Fitting a nanobody around a tryptophan

A lone tryptophan sits on a helix of the RNA-binding S4 domain-containing protein from Raineyella, with a lysine beside it and a glutamate in the loop that follows. This protein is our target, and the binder is a nanobody modelled against that patch. Every structure and binding outcome here comes from computation, and none has been measured.

Target sequence: MQSTSGPRTPGQDPQDTPPGAADDPISSAADEQTIKLGQFLKWANLAESGAEARELVQGGYVRVDGEVETRRGRHLHVGQQVTLAYPGEDEITVVVEDL

Starting nanobody: DVQLVESGGGVVQPGGSLRLSCVASGYTFRYLSFGWYRQAPGKEREKVAHIINERNPIYADSAKGRFTISRDESKNTVYLQMNSLRPEDTAAYYCRAYVYFTDRYYWGQGTLVTVSS

Computed backbone of the complex, before any changes:
């Protein structure tokens, strides 16, 4: 089954990706191309704390590739777009990029 | 630990420009994301600008069109170019770094910007 649509590890299981299995945390993060949505919001300064990130995501103010995402543990891949659409403010969209 | 040293603050007339620098050390620069914050006397600290990489700068409304954040990995430095300065831009300006792999924030000591008419 490698009609892969997604030859990379799609979805939520980055450890299925083979060659980056070394124990280097920096290499592993880059190889898997994943960051969880809650941490991405902090990384991109769209949230200033884990609590704020949780409130934004669970409140439905965050979209991934245009669709509302309410799970702050959603894994993101390079090229995906994260949009913060808080009421009363302009929307902000940030693209997930390689480290 | 990450260490951040800001410089470039000073006194300038309205309409003037300043360029702030934030030199980072103690961690691999590319795994840091950076922001500039400011705090005027008697006010809460507020965001000014944030950068993950050169393609994703994010600005507060008060900074849009006047300020530019950038980074130079070869110098381990983040910049804030501030143009068309106004008296309300008077504040202590702080660099902040977020380390992805440790989920930690670090702050510089700040540099003072005074815009006086």

Residues are numbered sequentially along each chain, with no antibody scheme. At the start, all three binding loops (CDR1, CDR2 and CDR3) touch the tryptophan, target W43, while framework residues reach target N45 and E48. Each round edits the best design so far, the incumbent, and is judged against it.

1. Q: Binder Y31 in CDR1 rests on target L99, while H50 in CDR2 hydrogen-bonds to the backbone of target W43 and touches A44 and N45. Tighter or looser binding after Y31->I + H50->N? A: Much looser, by prediction. The variant cannot be placed reliably on the target. Losing two contacting rings may be the cause, but their effects cannot be separated.

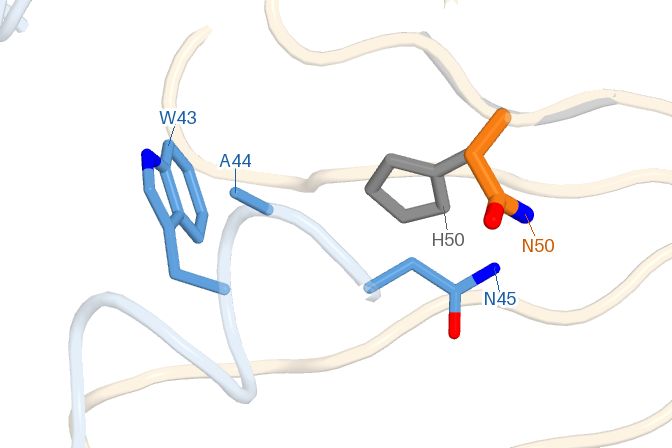
H50->N overlaid on the earlier pose, with the old side chain gray, the new one orange, and target W43, A44 and N45 blue. Only one of the repeated predictions is pictured each time, with dashes for its possible hydrogen bonds; a bond that most other predictions lack is treated as absent in the text.

2. Q: Binder R55 in CDR2 forms a salt bridge with target E97, and F101 in CDR3 leans on target L99. What happens to affinity with R55->D + F101->I? A: Predicted affinity falls, so the starting design stays. Neither new residue holds a lasting contact, and the binder shifts. An acid facing target E97 is a plausible liability, though the pair does not isolate it.

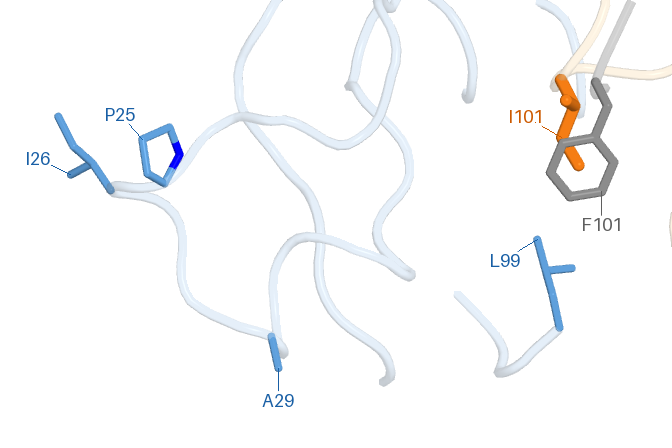
F101->I with target P25, I26, A29 and L99.

3. Q: Binder P57 in CDR2 has no consistent contact with the target. In which direction does P57->I push binding? A: Upward in the prediction, making this the new incumbent. I57 also stays clear of the target, but the pose moves: binder R96 trades a hydrogen bond to target N45 for a salt bridge with E48, and binder K47 and Y105 gain hydrogen bonds to target N45 and the E48 backbone, respectively. Removing proline's backbone constraint may let the binder settle differently.

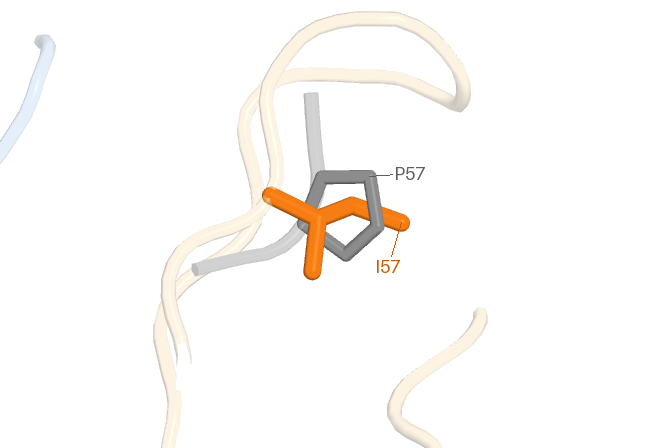
P57->I with the old binder overlaid on the new pose and no target residue close enough to draw.

4. Q: In CDR3, binder Y100 touches target I35, W43 and L99, and its backbone hydrogen-bonds to Q39. Binder Y105 lies against target K42 and bonds to the E48 backbone. Is Y100->F + Y105->D expected to enhance or reduce affinity? A: Expected to reduce it sharply. F100 keeps the hydrophobic contacts, but D105 disengages, and the shifted pose loses the bridge from binder R96 to target E48. Position 105 looks the likelier cause, with an acid replacing a ring near a target glutamate.

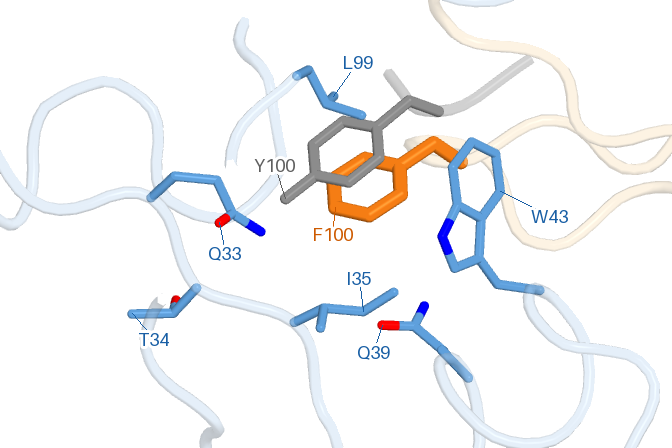
Y100->F with target Q33, T34, I35, Q39, W43 and L99.

5. Q: Binder S33 in CDR1 sits against target W43 and hydrogen-bonds to its backbone. True or false: with S33->I, predicted binding falls short of the incumbent's. A: True, by a wide margin. No dependable binding arrangement emerges. Isoleucine lacks serine's hydroxyl, and its branched bulk probably crowds the tryptophan.

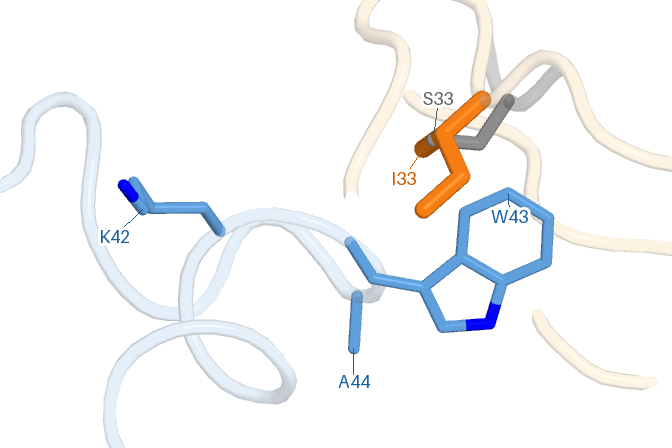
S33->I overlaid on the earlier pose, with target K42, W43 and A44.

6. Q: Binder Y98 in CDR3 hydrogen-bonds to target Q39 and lies across K42 and W43. Tighter or looser binding after Y98->D? A: Neither, really, in the prediction, so the incumbent stays. The aspartate retains only the W43 contact. As the pose shifts, some polar links to target E48 and E97 go, while binder Y100 reaches target F40 and binder F101 reaches target Q33. Gains and losses may cancel.

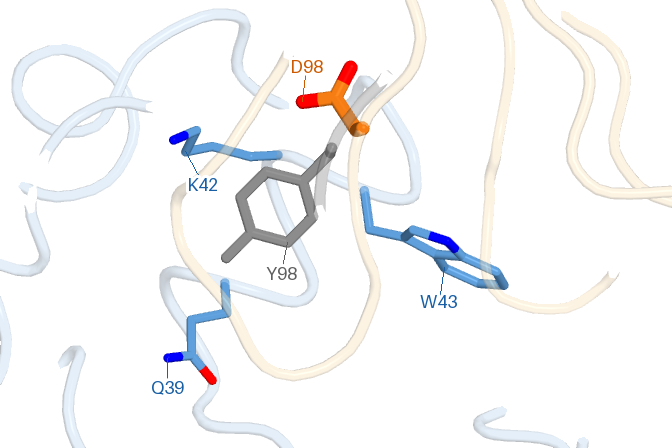
Y98->D with target Q39, K42 and W43.

7. Q: Binder I52 in CDR2 nestles against target W43 and A44, while binder V99 in CDR3 has no regular partner. What happens to affinity with I52->L + V99->N? A: Computed affinity rises, and both edits carry forward. L52 touches the same residues, N99 grazes target Q39, and binder H50 loses its bond to the W43 backbone. Leucine may fit more comfortably, or a polar residue may suit position 99, but the contacts do not settle it.

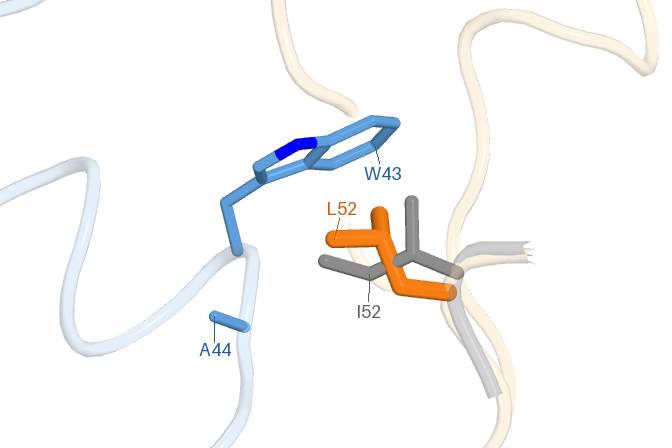
I52->L with target W43 and A44.

8. Q: Binder Y98 now contacts target Q39, K42 and W43, still hydrogen-bonding to Q39. In which direction does Y98->F push binding? A: Nowhere; predicted binding stays put, and tyrosine is retained. F98 touches all three residues in a shifted pose without the hydrogen bond, which suggests that the hydroxyl adds little.

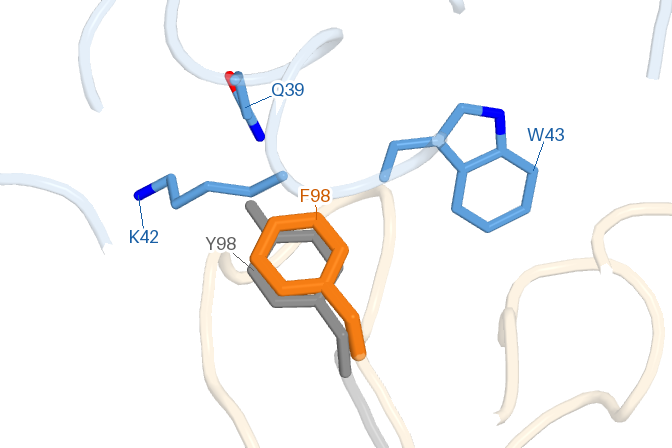
Y98->F with target Q39, K42 and W43.

9. Q: Binder L32 in CDR1 only brushes target W43. Is L32->F expected to enhance or reduce affinity? A: Expected to reduce it greatly. F32 gains a hydrogen bond from its backbone to W43, but the binder moves, taking its Y31 off target L99 and its I58 off target N45. The larger ring may disturb how CDR1 sits, at a cost the new bond cannot cover.

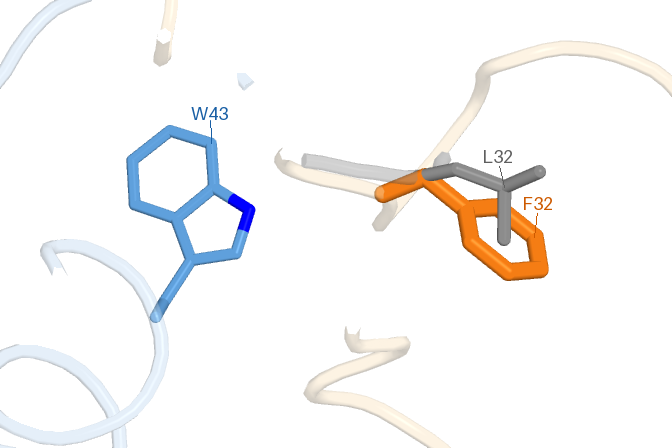
L32->F beside target W43, with the old binder overlaid on the new pose.

10. Q: Binder Y105 spans target K42 and the E48 backbone. True or false: with Y105->H, the binder is predicted to hold less well than the incumbent. A: True, modelled binding weakens. H105 still touches K42 but misses the backbone hydrogen bond, and binder K47 loses its salt bridge to target E48. Tyrosine's reach probably matters, since neither histidine nor the earlier aspartate makes that backbone bond.

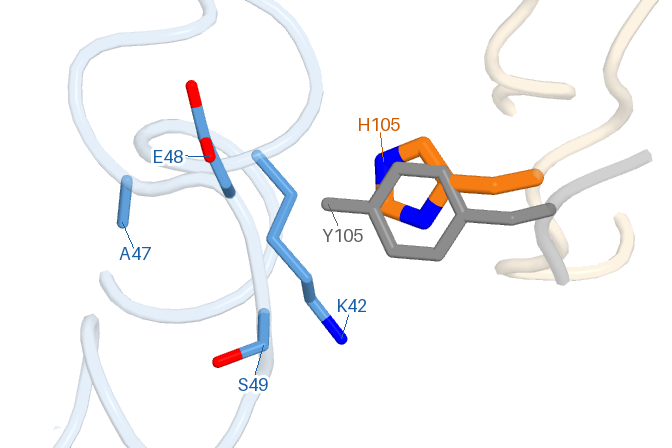
Y105->H with target K42, A47, E48 and S49.

11. Q: Binder F101 rests against target L99. Tighter or looser binding after F101->K? A: Tighter, by prediction, and this becomes the incumbent. K101 finds no fixed partner. The pose shifts, and binder Y31 leaves target L99 and bonds through its backbone to W43, while hydrogen bonds from binder N53 to target E97 and from binder Y98 to target Q39 disappear. A positive charge may suit this acidic target, but the direct contacts offer no clear explanation.

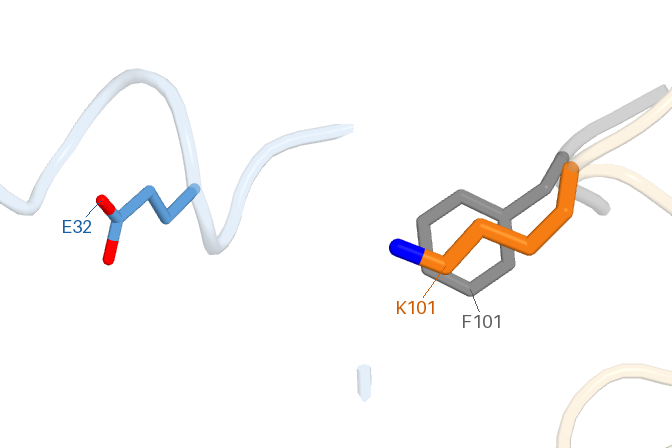
F101->K with target E32, the old binder overlaid on the new pose.

12. Q: Binder Y98 still lies against target Q39, K42 and W43, now without a hydrogen bond. What happens to affinity when Y98->F enters this incumbent? A: Predicted affinity holds steady, and the edit is set aside. F98 keeps the K42 and W43 contacts, and binder R55 gains a salt bridge to target D98. The hydroxyl again seems dispensable.

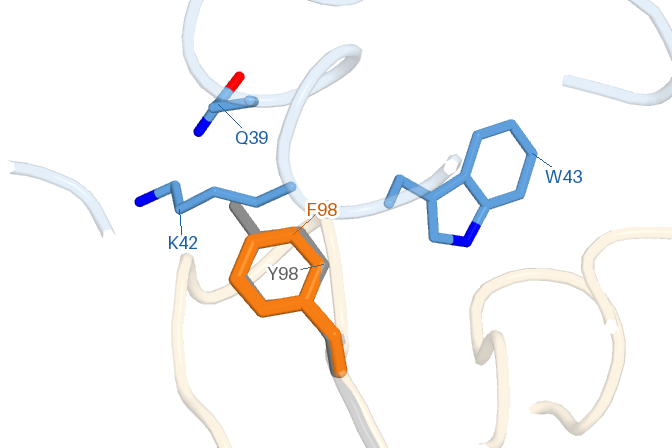
Y98->F alongside target Q39, K42 and W43.

13. Q: Binder N53 in CDR2 makes only glancing contact with target E97. In which direction does N53->L push binding? A: Steeply downward in the prediction. L53 presses against target E97 and L99, and binder D103 loses touch with target Q39. The added packing does not explain the drop, though covering a charged glutamate with a greasy side chain could be costly.

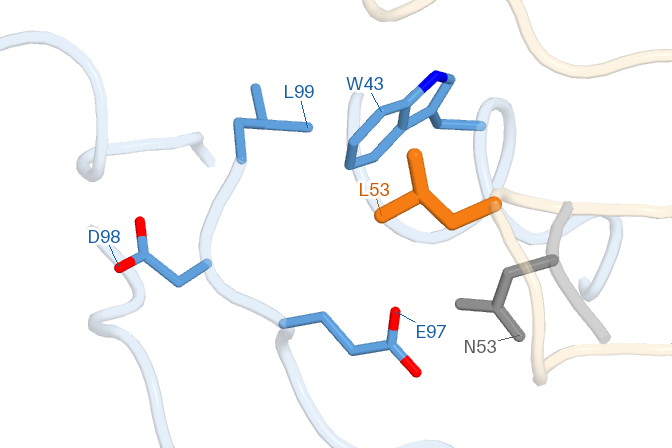
N53->L with target W43, E97, D98 and L99.

14. Q: Binder L32 skims target W43, while D103 in CDR3 touches target Q39 and forms a salt bridge with K42. Is L32->I + D103->Y expected to enhance or reduce affinity? A: Expected to reduce it. I32 still skims W43, and Y103 keeps the Q39 contact but cannot form the salt bridge. That loss may outweigh new hydrogen bonds from binder H50 and Y98, although the edit at 32 could also contribute.

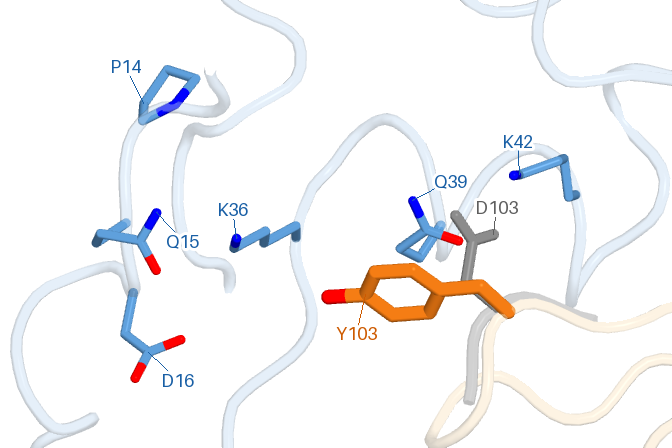
D103->Y with target P14, Q15, D16, K36, Q39 and K42.

15. Q: Binder R104 in CDR3 makes no sustained contact with the target. True or false: with R104->Y, predicted binding no longer matches the incumbent's. A: False; it is predicted to bind about as well, and arginine stays. Y104 is equally unengaged, which probably explains the indifference.

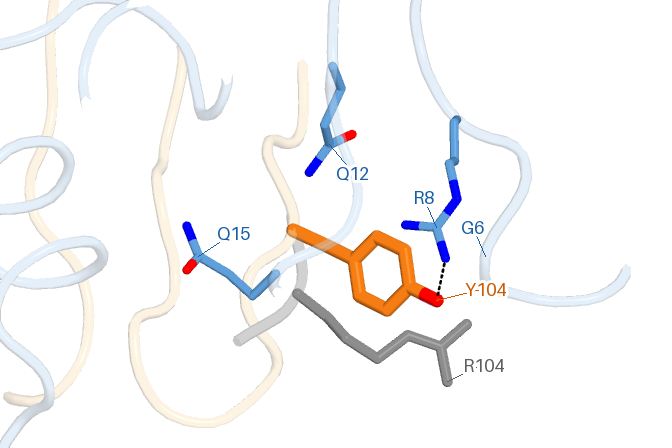
R104->Y with target G6, R8, Q12 and Q15.

16. Q: Binder S33 hydrogen-bonds to the target's W43 backbone, and binder D103 engages target Q39 and K42. Tighter or looser binding after S33->A + D103->F? A: Far looser, as computed, with no trustworthy pose to inspect. Alanine cannot supply serine's side-chain hydrogen bond, and phenylalanine cannot form a salt bridge. Either loss, or both, could be responsible.

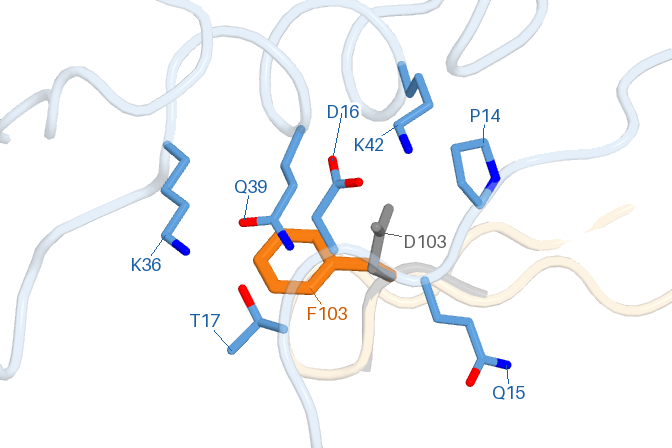
D103->F overlaid on the earlier pose, with target P14, Q15, D16, T17, K36, Q39 and K42.

17. Q: Binder Y100 sits among target I35, W43 and L99. What happens to affinity with Y100->F alone? A: Modelled affinity holds steady, so the incumbent remains. F100 keeps all three contacts and adds a bond from its backbone to target Q39. The ring appears sufficient, pointing to Y105->D as the trouble in round 4, although the surrounding design has since changed.

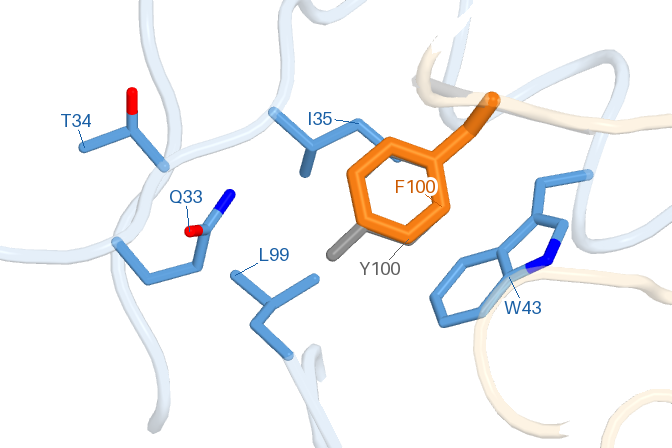
Y100->F with target Q33, T34, I35, W43 and L99.

18. Q: Binder N56 in CDR2 lies against target V94. In which direction does N56->V push binding? A: Neither way in the prediction, and asparagine stays. V56 touches the same valine, suggesting that this contact accepts a compact side chain whether polar or hydrophobic.

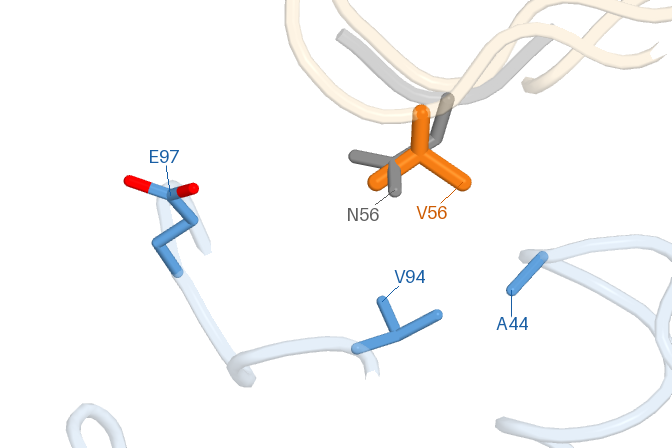
N56->V with target A44, V94 and E97.

The best design overall is the one from round 11, carrying I52->L + P57->I + V99->N + F101->K. It is predicted to bind far better than the start, and its interface is modelled with confidence.

Final nanobody: DVQLVESGGGVVQPGGSLRLSCVASGYTFRYLSFGWYRQAPGKEREKVAHILNERNIIYADSAKGRFTISRDESKNTVYLQMNSLRPEDTAAYYCRAYNYKTDRYYWGQGTLVTVSS

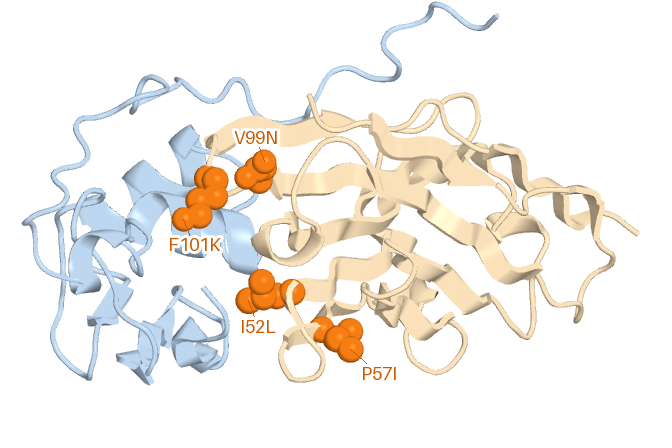
The whole final complex, with the target pale blue, the binder pale orange, and side chains that differ from the start as orange spheres.

So what does this target want? The predictions favor a close fit around target W43. Binder S33 supplies a small hydroxyl side chain that bonds to its backbone, L52 provides aliphatic packing, and an aromatic ring at 100, tyrosine or phenylalanine, covers target I35, W43 and L99. Next door, binder H50 and I58 rest against target N45.

Around that core, they favor complementary polar groups: binder D103 opposite target K42, binder K47 and R96 opposite target E48, and binder R55 opposite target E97. Support for these pairs comes from modelled contacts and, for 55 and 103, combined edits. Tyrosine at binder 105, reaching the target's E48 backbone, is also supported by a single edit.

Binder positions 56, 98 and 104 tolerate the replacements tried. Isoleucine at 57 and lysine at 101 are favored despite lacking stable target contacts, so positions beside the interface deserve attention. The predictions argue against added bulk at binder 32 or 33, leucine at 53, a shorter side chain at 105, and combinations that remove the charge partners of target K42 or E97.